Fitting a nanobody to a sulfur carrier protein

A phenylalanine sits in a loop near the start of the target chain, with an arginine close by on either side in the sequence. It belongs to the sulfur carrier subunit of molybdopterin synthase from an unclassified Nitrososphaerota archaeon, and our binder is a 121-residue nanobody.

Target sequence: MTLKVRTFAILREIVGKGQMTLELPRQNEGTTVADLRRRILELYPEIPARKIPFGIAVNAKIVDDKSIINDFDEIALLPPISGG

Starting nanobody: QVQLVESGGGLVQAGGSLRLSCAASGYTSGIELMGWFRQAPGKEREGVAAMIFEDGMRLYADSVKGRFTISRDKGKNTVYLQMDSLKPEDTATYYCAADVVGRSGRSAMHWGQGTQVTVSS

Folding the sequences together gives this model.
Amino acid sequence: MTLKVRTFAILREIVGKGQMTLELPRQNEGTTVADLRRRILELYPEIPARKIPFGIAVNAKIVDDKSIINDFDEIALLPPISGG
Amino acid sequence: QVQLVESGGGLVQAGGSLRLSCAASGYTSGIELMGWFRQAPGKEREGVAAMIFEDGMRLYADSVKGRFTISRDKGKNTVYLQMDSLKPEDTATYYCAADVVGRSGRSAMHWGQGTQVTVSS
């Protein structure tokens, strides 16, 4: 599964660019936003180490972790929603 | 220093409309994303709508999709949130936020002071 992922603010600085292509394993029950979040945290250990929160939008919709994602969905990693 | 200046909040009856605006002033090498977050008393701040400036892509929370429209003035660092079919659940402090690229080329989030929106039944 191939996704285009856009990054902003501190996440852009950690990733080193404003957009990346990310590969995810397919899941029999459907690949979720939680699977995507887990993969991002694996690729960029600074994010969990610094406890940097972020939201996720899929195809222009801000979604929760239970939402299903599909091949070539457009993903945006939204900057922290609250201080702290 | 970049400042975000919000306006347009107020009191409106359910079913009514409001239009919020937010202008970024001060030095910037660019804005990557600009949008609106809201916080109701006793709740966590949540994303409402945002625009990615590179291609004009508009992002919406599910709870406002179809009722709220984010837009931008061409050639300005100003975004608007048109809020139609307002519900009491939309009552919150609305904060403008922007991902601003500074002189160093680094990206950072900036926040406005917030504007109150109150929707009466």

Every structure and binding effect here is a model's prediction, presumably a reasonable guess but not a measurement. Residues are numbered sequentially along each chain, without an antibody numbering scheme.

That phenylalanine is the target's Phe8, and the nanobody meets it with all three binding loops, CDR1, CDR2 and CDR3. Each design makes a replacement in the template, the best nanobody so far, and is compared with it.

Q: What does Asp55Gly do in CDR2?

A: It is predicted to weaken binding. The binder's Asp55 forms a salt bridge with target Arg6, and glycine has no side chain to offer in its place. The model cannot place this design reliably, so blaming the missing charge is an inference.

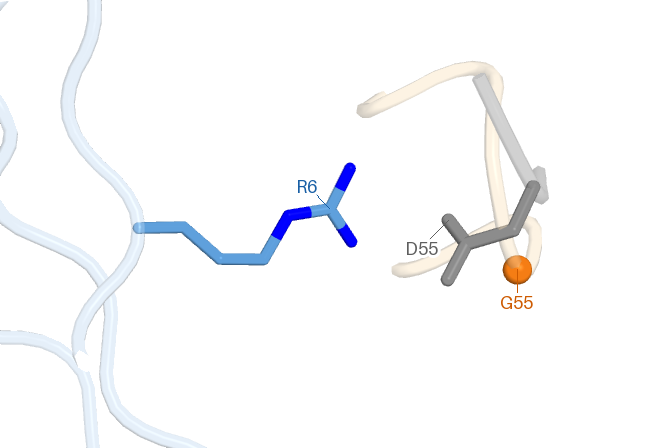
Asp55Gly near target Arg6, with the old side chain in gray, the new residue in orange and target residues in blue. Here and below, any dashes link polar atoms that lie close in one sampled model; the description keeps to bonds found in a majority of the models.

Q: How does Arg58Asn, further along CDR2, fare?

A: Predicted affinity falls sharply, and no dependable binding position emerges. The binder's Arg58 only grazes target Ala60, so its contacts do not explain why a shorter, neutral side chain costs so much.

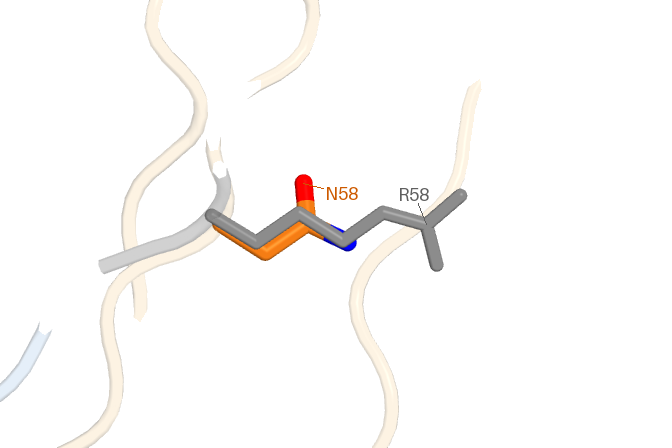
Arg58Asn, with no target residue near enough to draw.

Q: And Arg58Lys?

A: It ranks about level with the template, which stays. Lysine brushes target Ala60 just as arginine does. Both are long and positively charged, and those shared properties may be what counts here.

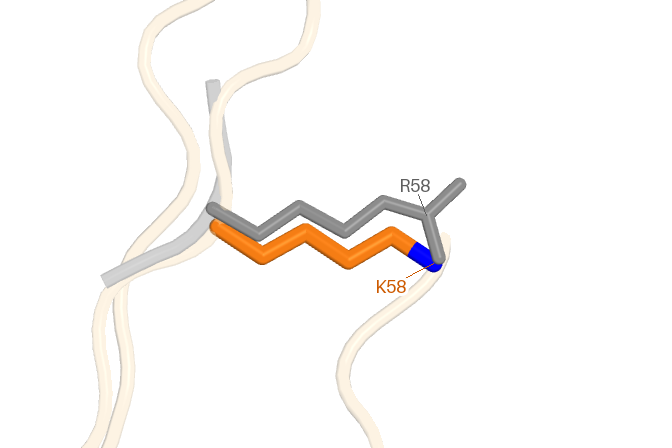
Arg58Lys, with no target residue within drawing range.

Q: What comes of Leu59Gly, next door?

A: Computed binding goes down. The binder's Leu59 rests against target Ala57 and Ala60, a small nonpolar surface. The new arrangement is uncertain, but glycine would leave that surface uncovered and could loosen the binder's backbone.

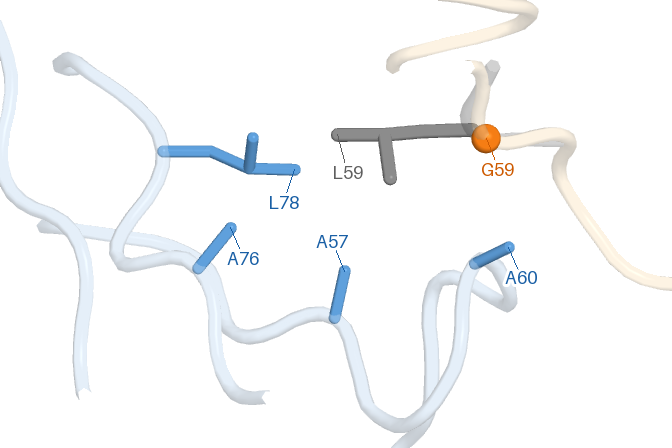
Leu59Gly laid onto the earlier design's pose, with target Ala57, Ala60, Ala76 and Leu78.

Q: How does Arg58Gly compare?

A: This design ranks lower and has no well-defined position on the target. Only a faint contact with target Ala60 is at stake. Since lysine is tolerated while asparagine and glycine are not, a long, positive side chain may help indirectly, perhaps by supporting the binder's local structure.

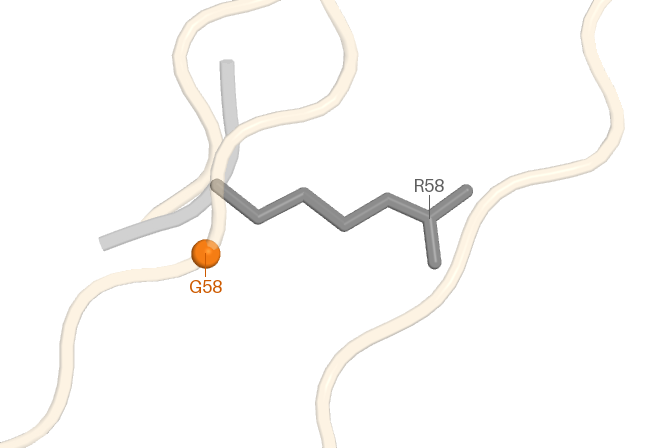
Arg58Gly, with no target residue close enough to show.

Q: What happens with Asp99Leu in CDR3?

A: The nanobody is predicted to bind more weakly. Its Asp99 lies against target Phe8 and Ala9 and hydrogen bonds to the Ala9 backbone. Leucine is similar in size but cannot make that bond, a plausible cause, though the modelled complex is too uncertain to confirm it.

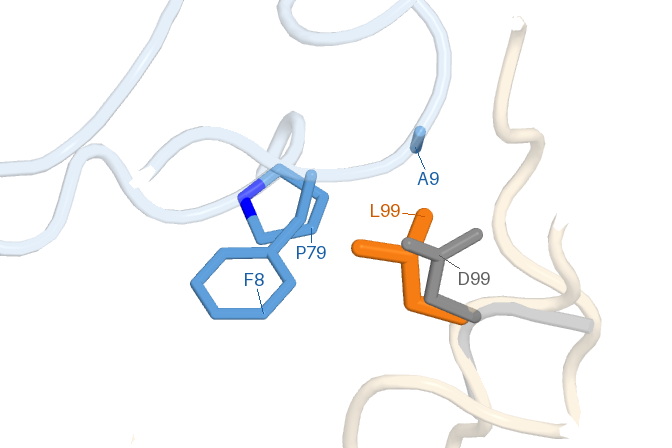
Asp99Leu overlaid on the earlier design's pose, with target Phe8, Ala9 and Pro79.

Q: What about Ser107Ala, in the same loop?

A: Predicted affinity falls, and the model settles on no clear placement. The binder's Ser107 touches target Ala9 and uses its backbone to hydrogen bond with target Glu13. Alanine could in principle do both, so these contacts leave the loss unexplained. The serine hydroxyl may help shape the loop.

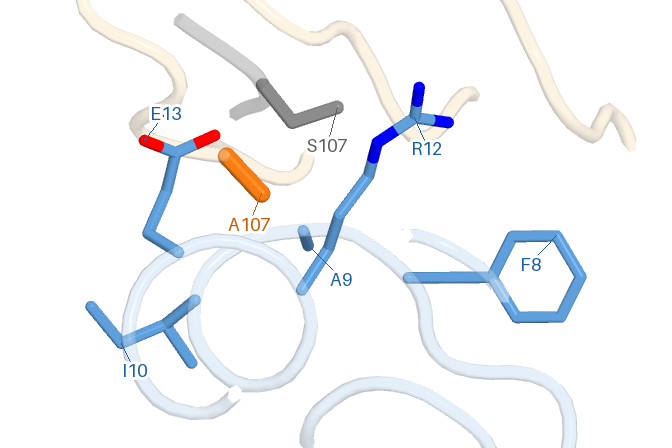
Ser107Ala placed on the earlier design's pose, with target Phe8, Ala9, Ile10, Arg12 and Glu13.

Q: Where does Leu33Ile, in CDR1, land?

A: It ranks below the template, without a trustworthy bound structure. The binder's Leu33 leans on target Phe8. Isoleucine is just as nonpolar but branches closer to the backbone, which suggests that shape matters beside this ring.

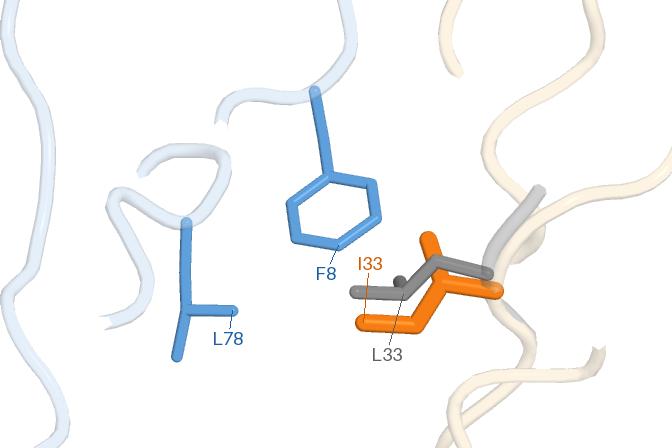
Leu33Ile beside target Phe8 and Leu78.

Q: What is the effect of Asp55Ser?

A: Computed binding goes down steeply, and the binding position is unresolved. Serine is polar, but it lacks the negative charge that pairs Asp55 with target Arg6. As with glycine, the lost salt bridge is the likely cause.

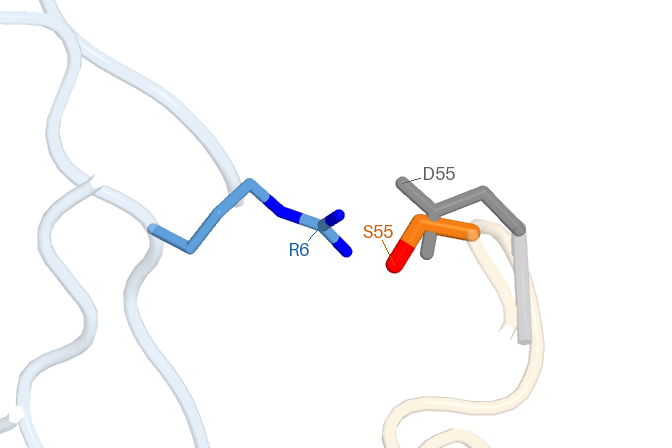
Asp55Ser near target Arg6.

Q: What does the charge reversal Glu32Lys do in CDR1?

A: Predicted affinity barely moves, so the template stays. The binder's Glu32 touches target Phe8 and Arg12 and forms a salt bridge with the latter, while lysine keeps only Phe8.

Elsewhere, binder Leu33 reaches target Pro79, binder Glu54 pairs with target Arg6, and binder Val101 meets target Arg12. Binder Arg45 leaves target Ile81. These gains and losses may roughly cancel.

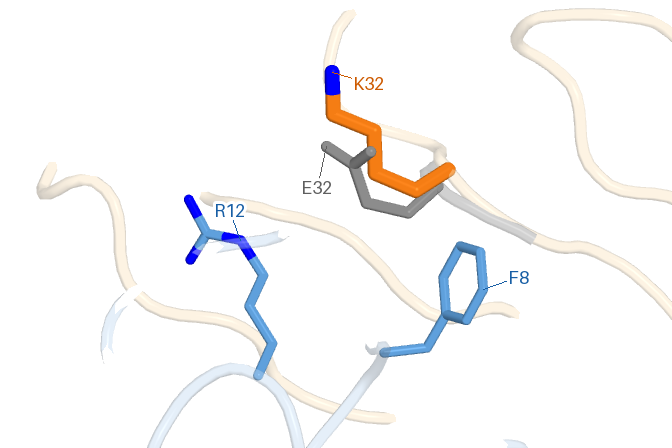
Glu32Lys with target Phe8 and Arg12.

Q: And Glu32Arg?

A: It is predicted to strengthen binding and becomes the template. The binder's Arg32 lies against target Phe8 and Arg12 and adds a hydrogen bond to the backbone of target Thr7. Binder Leu33 also gains target Pro79, and binder Ser107 now hydrogen bonds to target Arg12.

Trading a salt bridge for neighboring positive charges looks unfavorable on paper. Arginine's broad, flat tip offers more hydrogen bond donors than lysine's, however, and the backbone bond, which lysine does not make, may help outweigh the repulsion.

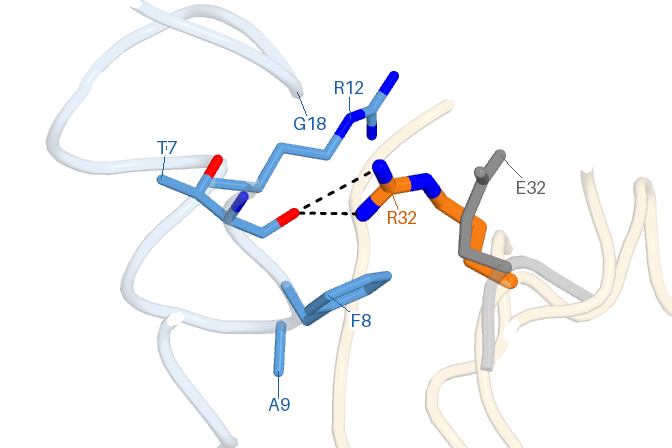
Glu32Arg among target Thr7, Phe8, Ala9, Arg12 and Gly18.

Q: With Arg32 in place, what does Ser107Asn do?

A: The design ranks lower. Asparagine still touches target Ala9 and makes a backbone-to-backbone hydrogen bond with target Ile10, but serine's bonds to target Arg12 and Glu13 are gone. Binder Arg32 loses its bond to target Thr7, and binder Arg106 loses the contact and salt bridge it has with target Glu13 in this template. The larger side chain seems to disturb its neighbors.

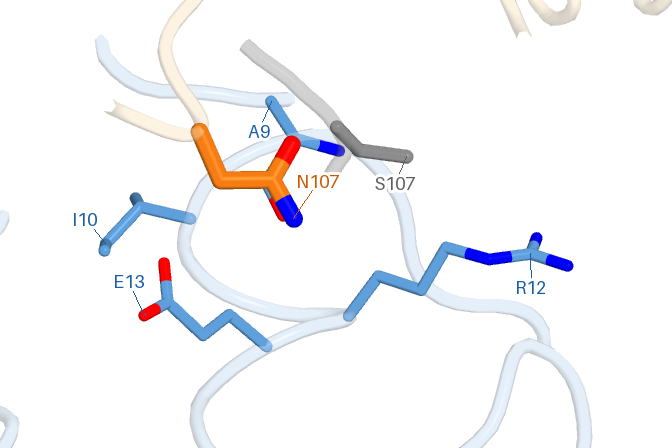
Ser107Asn with target Ala9, Ile10, Arg12 and Glu13.

Q: How about Ser107Gln?

A: It is predicted to bind far more weakly. Glutamine only skims target Ala9, Ile10 and Glu13, keeping neither of serine's hydrogen bonds. Binder Arg106 again parts from target Glu13, and binder Leu33 from target Pro79. Taken with alanine and asparagine, this suggests the position needs to be both small and polar.

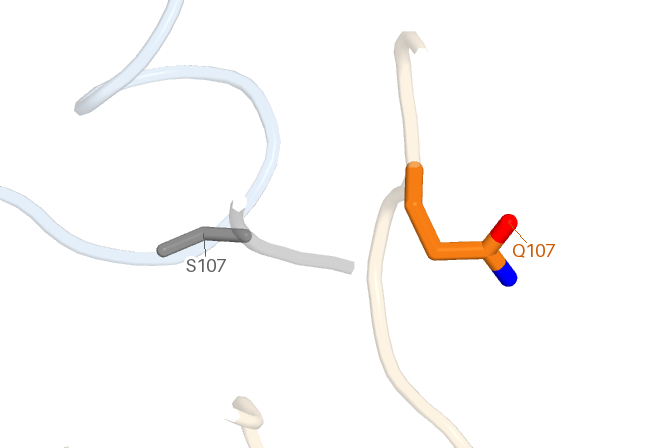
Ser107Gln with the old binder laid onto the new pose and no target residue near enough to draw.

Q: How does Asp55Ser fare on the Arg32 template?

A: Predicted affinity falls a long way. Serine makes only glancing contact with target Arg6, and binder Glu54 takes over the salt bridge. Binder Arg32 bonds to the backbone of target Gly18, and binder Ser107 settles against target Arg12.

Meanwhile, binder Tyr60 loses its backbone hydrogen bonds to target Ala60 and Ile62, and binder Leu33 loses target Pro79. Asp55 may therefore hold CDR2 in alignment in a way that a neighboring acid cannot.

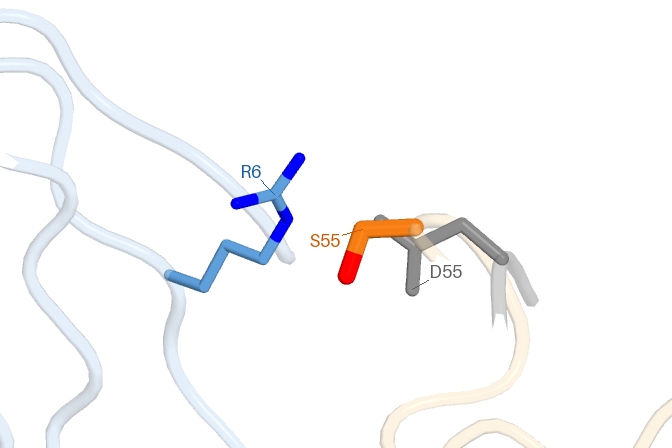
Asp55Ser on the Arg32 template, near target Arg6.

Q: What follows from Arg106Lys in CDR3?

A: Computed binding is essentially unchanged, and the template keeps arginine. Lysine still lies against target Glu13 but does not form the salt bridge. That particular bridge appears to add little, at least while a long, positive side chain remains nearby.

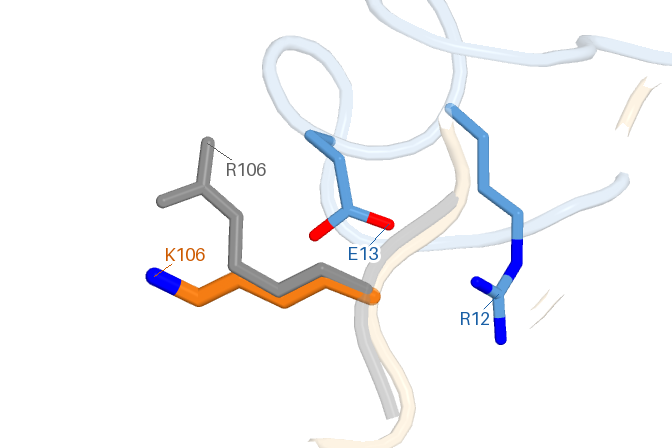
Arg106Lys with target Arg12 and Glu13.

Q: What does Leu33Glu do?

A: It ranks far lower, and the model finds no convincing way to seat it. In this template the binder's Leu33 touches both Phe8 and Pro79 of the target. Glutamate would put a charge against these nonpolar rings, probably giving up favorable contact with water for little return.

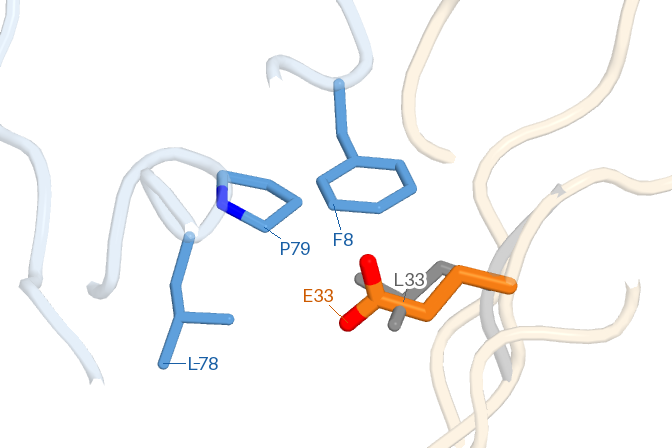
Leu33Glu laid onto the earlier design's pose, with target Phe8, Leu78 and Pro79.

Q: What is the result of Leu59Ile in CDR2?

A: Predicted affinity rises, and this replacement joins Arg32 in the template. Isoleucine keeps leucine's contacts with target Ala57 and Ala60 and adds target Ile62 and Leu78. Its branching apparently fills this nonpolar patch more completely. The same swap ranks lower at binder position 33, so even a conservative change depends on its surroundings.

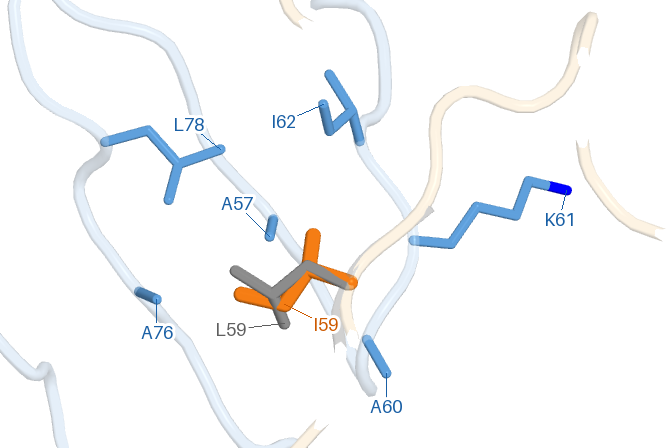
Leu59Ile with target Ala57, Ala60, Lys61, Ile62, Ala76 and Leu78.

Q: And Ile59Gln?

A: It is predicted to weaken binding greatly, leaving the placement in doubt. Glutamine brings a polar amide to the hydrophobic target side chains that isoleucine covers, and they offer it no hydrogen bond partner. Like glycine, it probably fails to provide the nonpolar bulk that suits this patch.

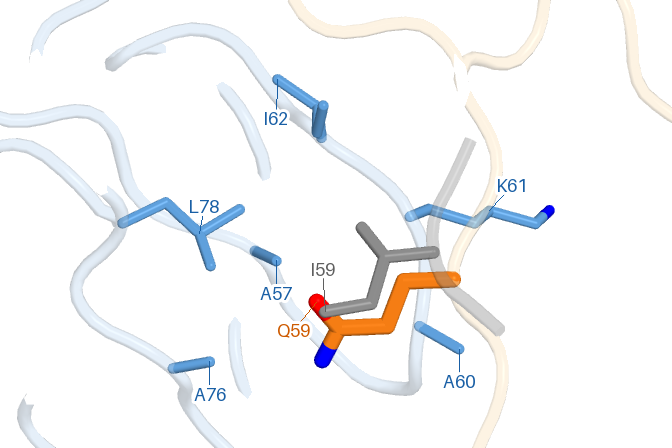
Ile59Gln with target Ala57, Ala60, Lys61, Ile62, Ala76 and Leu78.

The best design overall is Glu32Arg + Leu59Ile. It ranks far higher than the starting nanobody, although its predicted interface is only moderately confident.

Final nanobody: QVQLVESGGGLVQAGGSLRLSCAASGYTSGIRLMGWFRQAPGKEREGVAAMIFEDGMRIYADSVKGRFTISRDKGKNTVYLQMDSLKPEDTATYYCAADVVGRSGRSAMHWGQGTQVTVSS

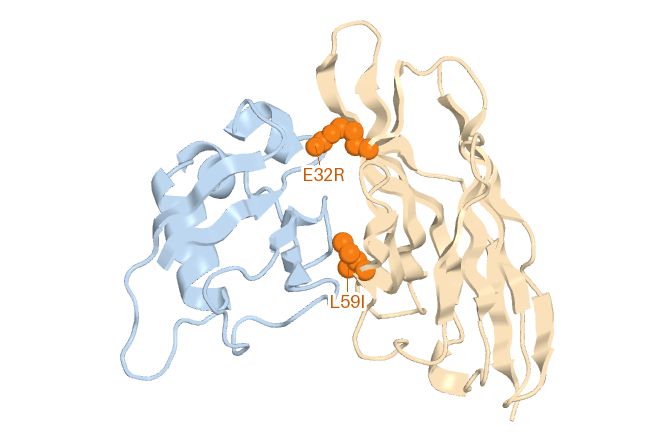
The final complex, with the target in pale blue, the binder in pale orange and the side chains that differ from the start as orange spheres.

So what does this target want? Around its Phe8 loop, the predictions favor arginine at binder position 32 to reach the Thr7 backbone, leucine at 33 against Phe8 and Pro79, and aspartate at 99 for the Ala9 backbone. At binder position 107 they favor a small serine, bonding to target Arg12 and Glu13. Binder position 106 accepts arginine or lysine.

Along CDR2, they favor aspartate at 55 opposite target Arg6, a long, positive side chain at 58, and isoleucine at 59 on the target's Ala57, Ala60, Ile62 and Leu78 patch. The binder's Tyr60 backbone bonds, its Asp62 salt bridge to target Lys61 and its Phe37 contact with target Ile81 also persist, though no replacement tests those positions.

The predictions argue against removing the acid at binder position 55 or 99, shortening 58 to asparagine or glycine, enlarging 107 or removing its hydroxyl, and putting polar side chains at 33 or 59. Those two nonpolar positions also seem to need the right shape: leucine at 33 and isoleucine at 59.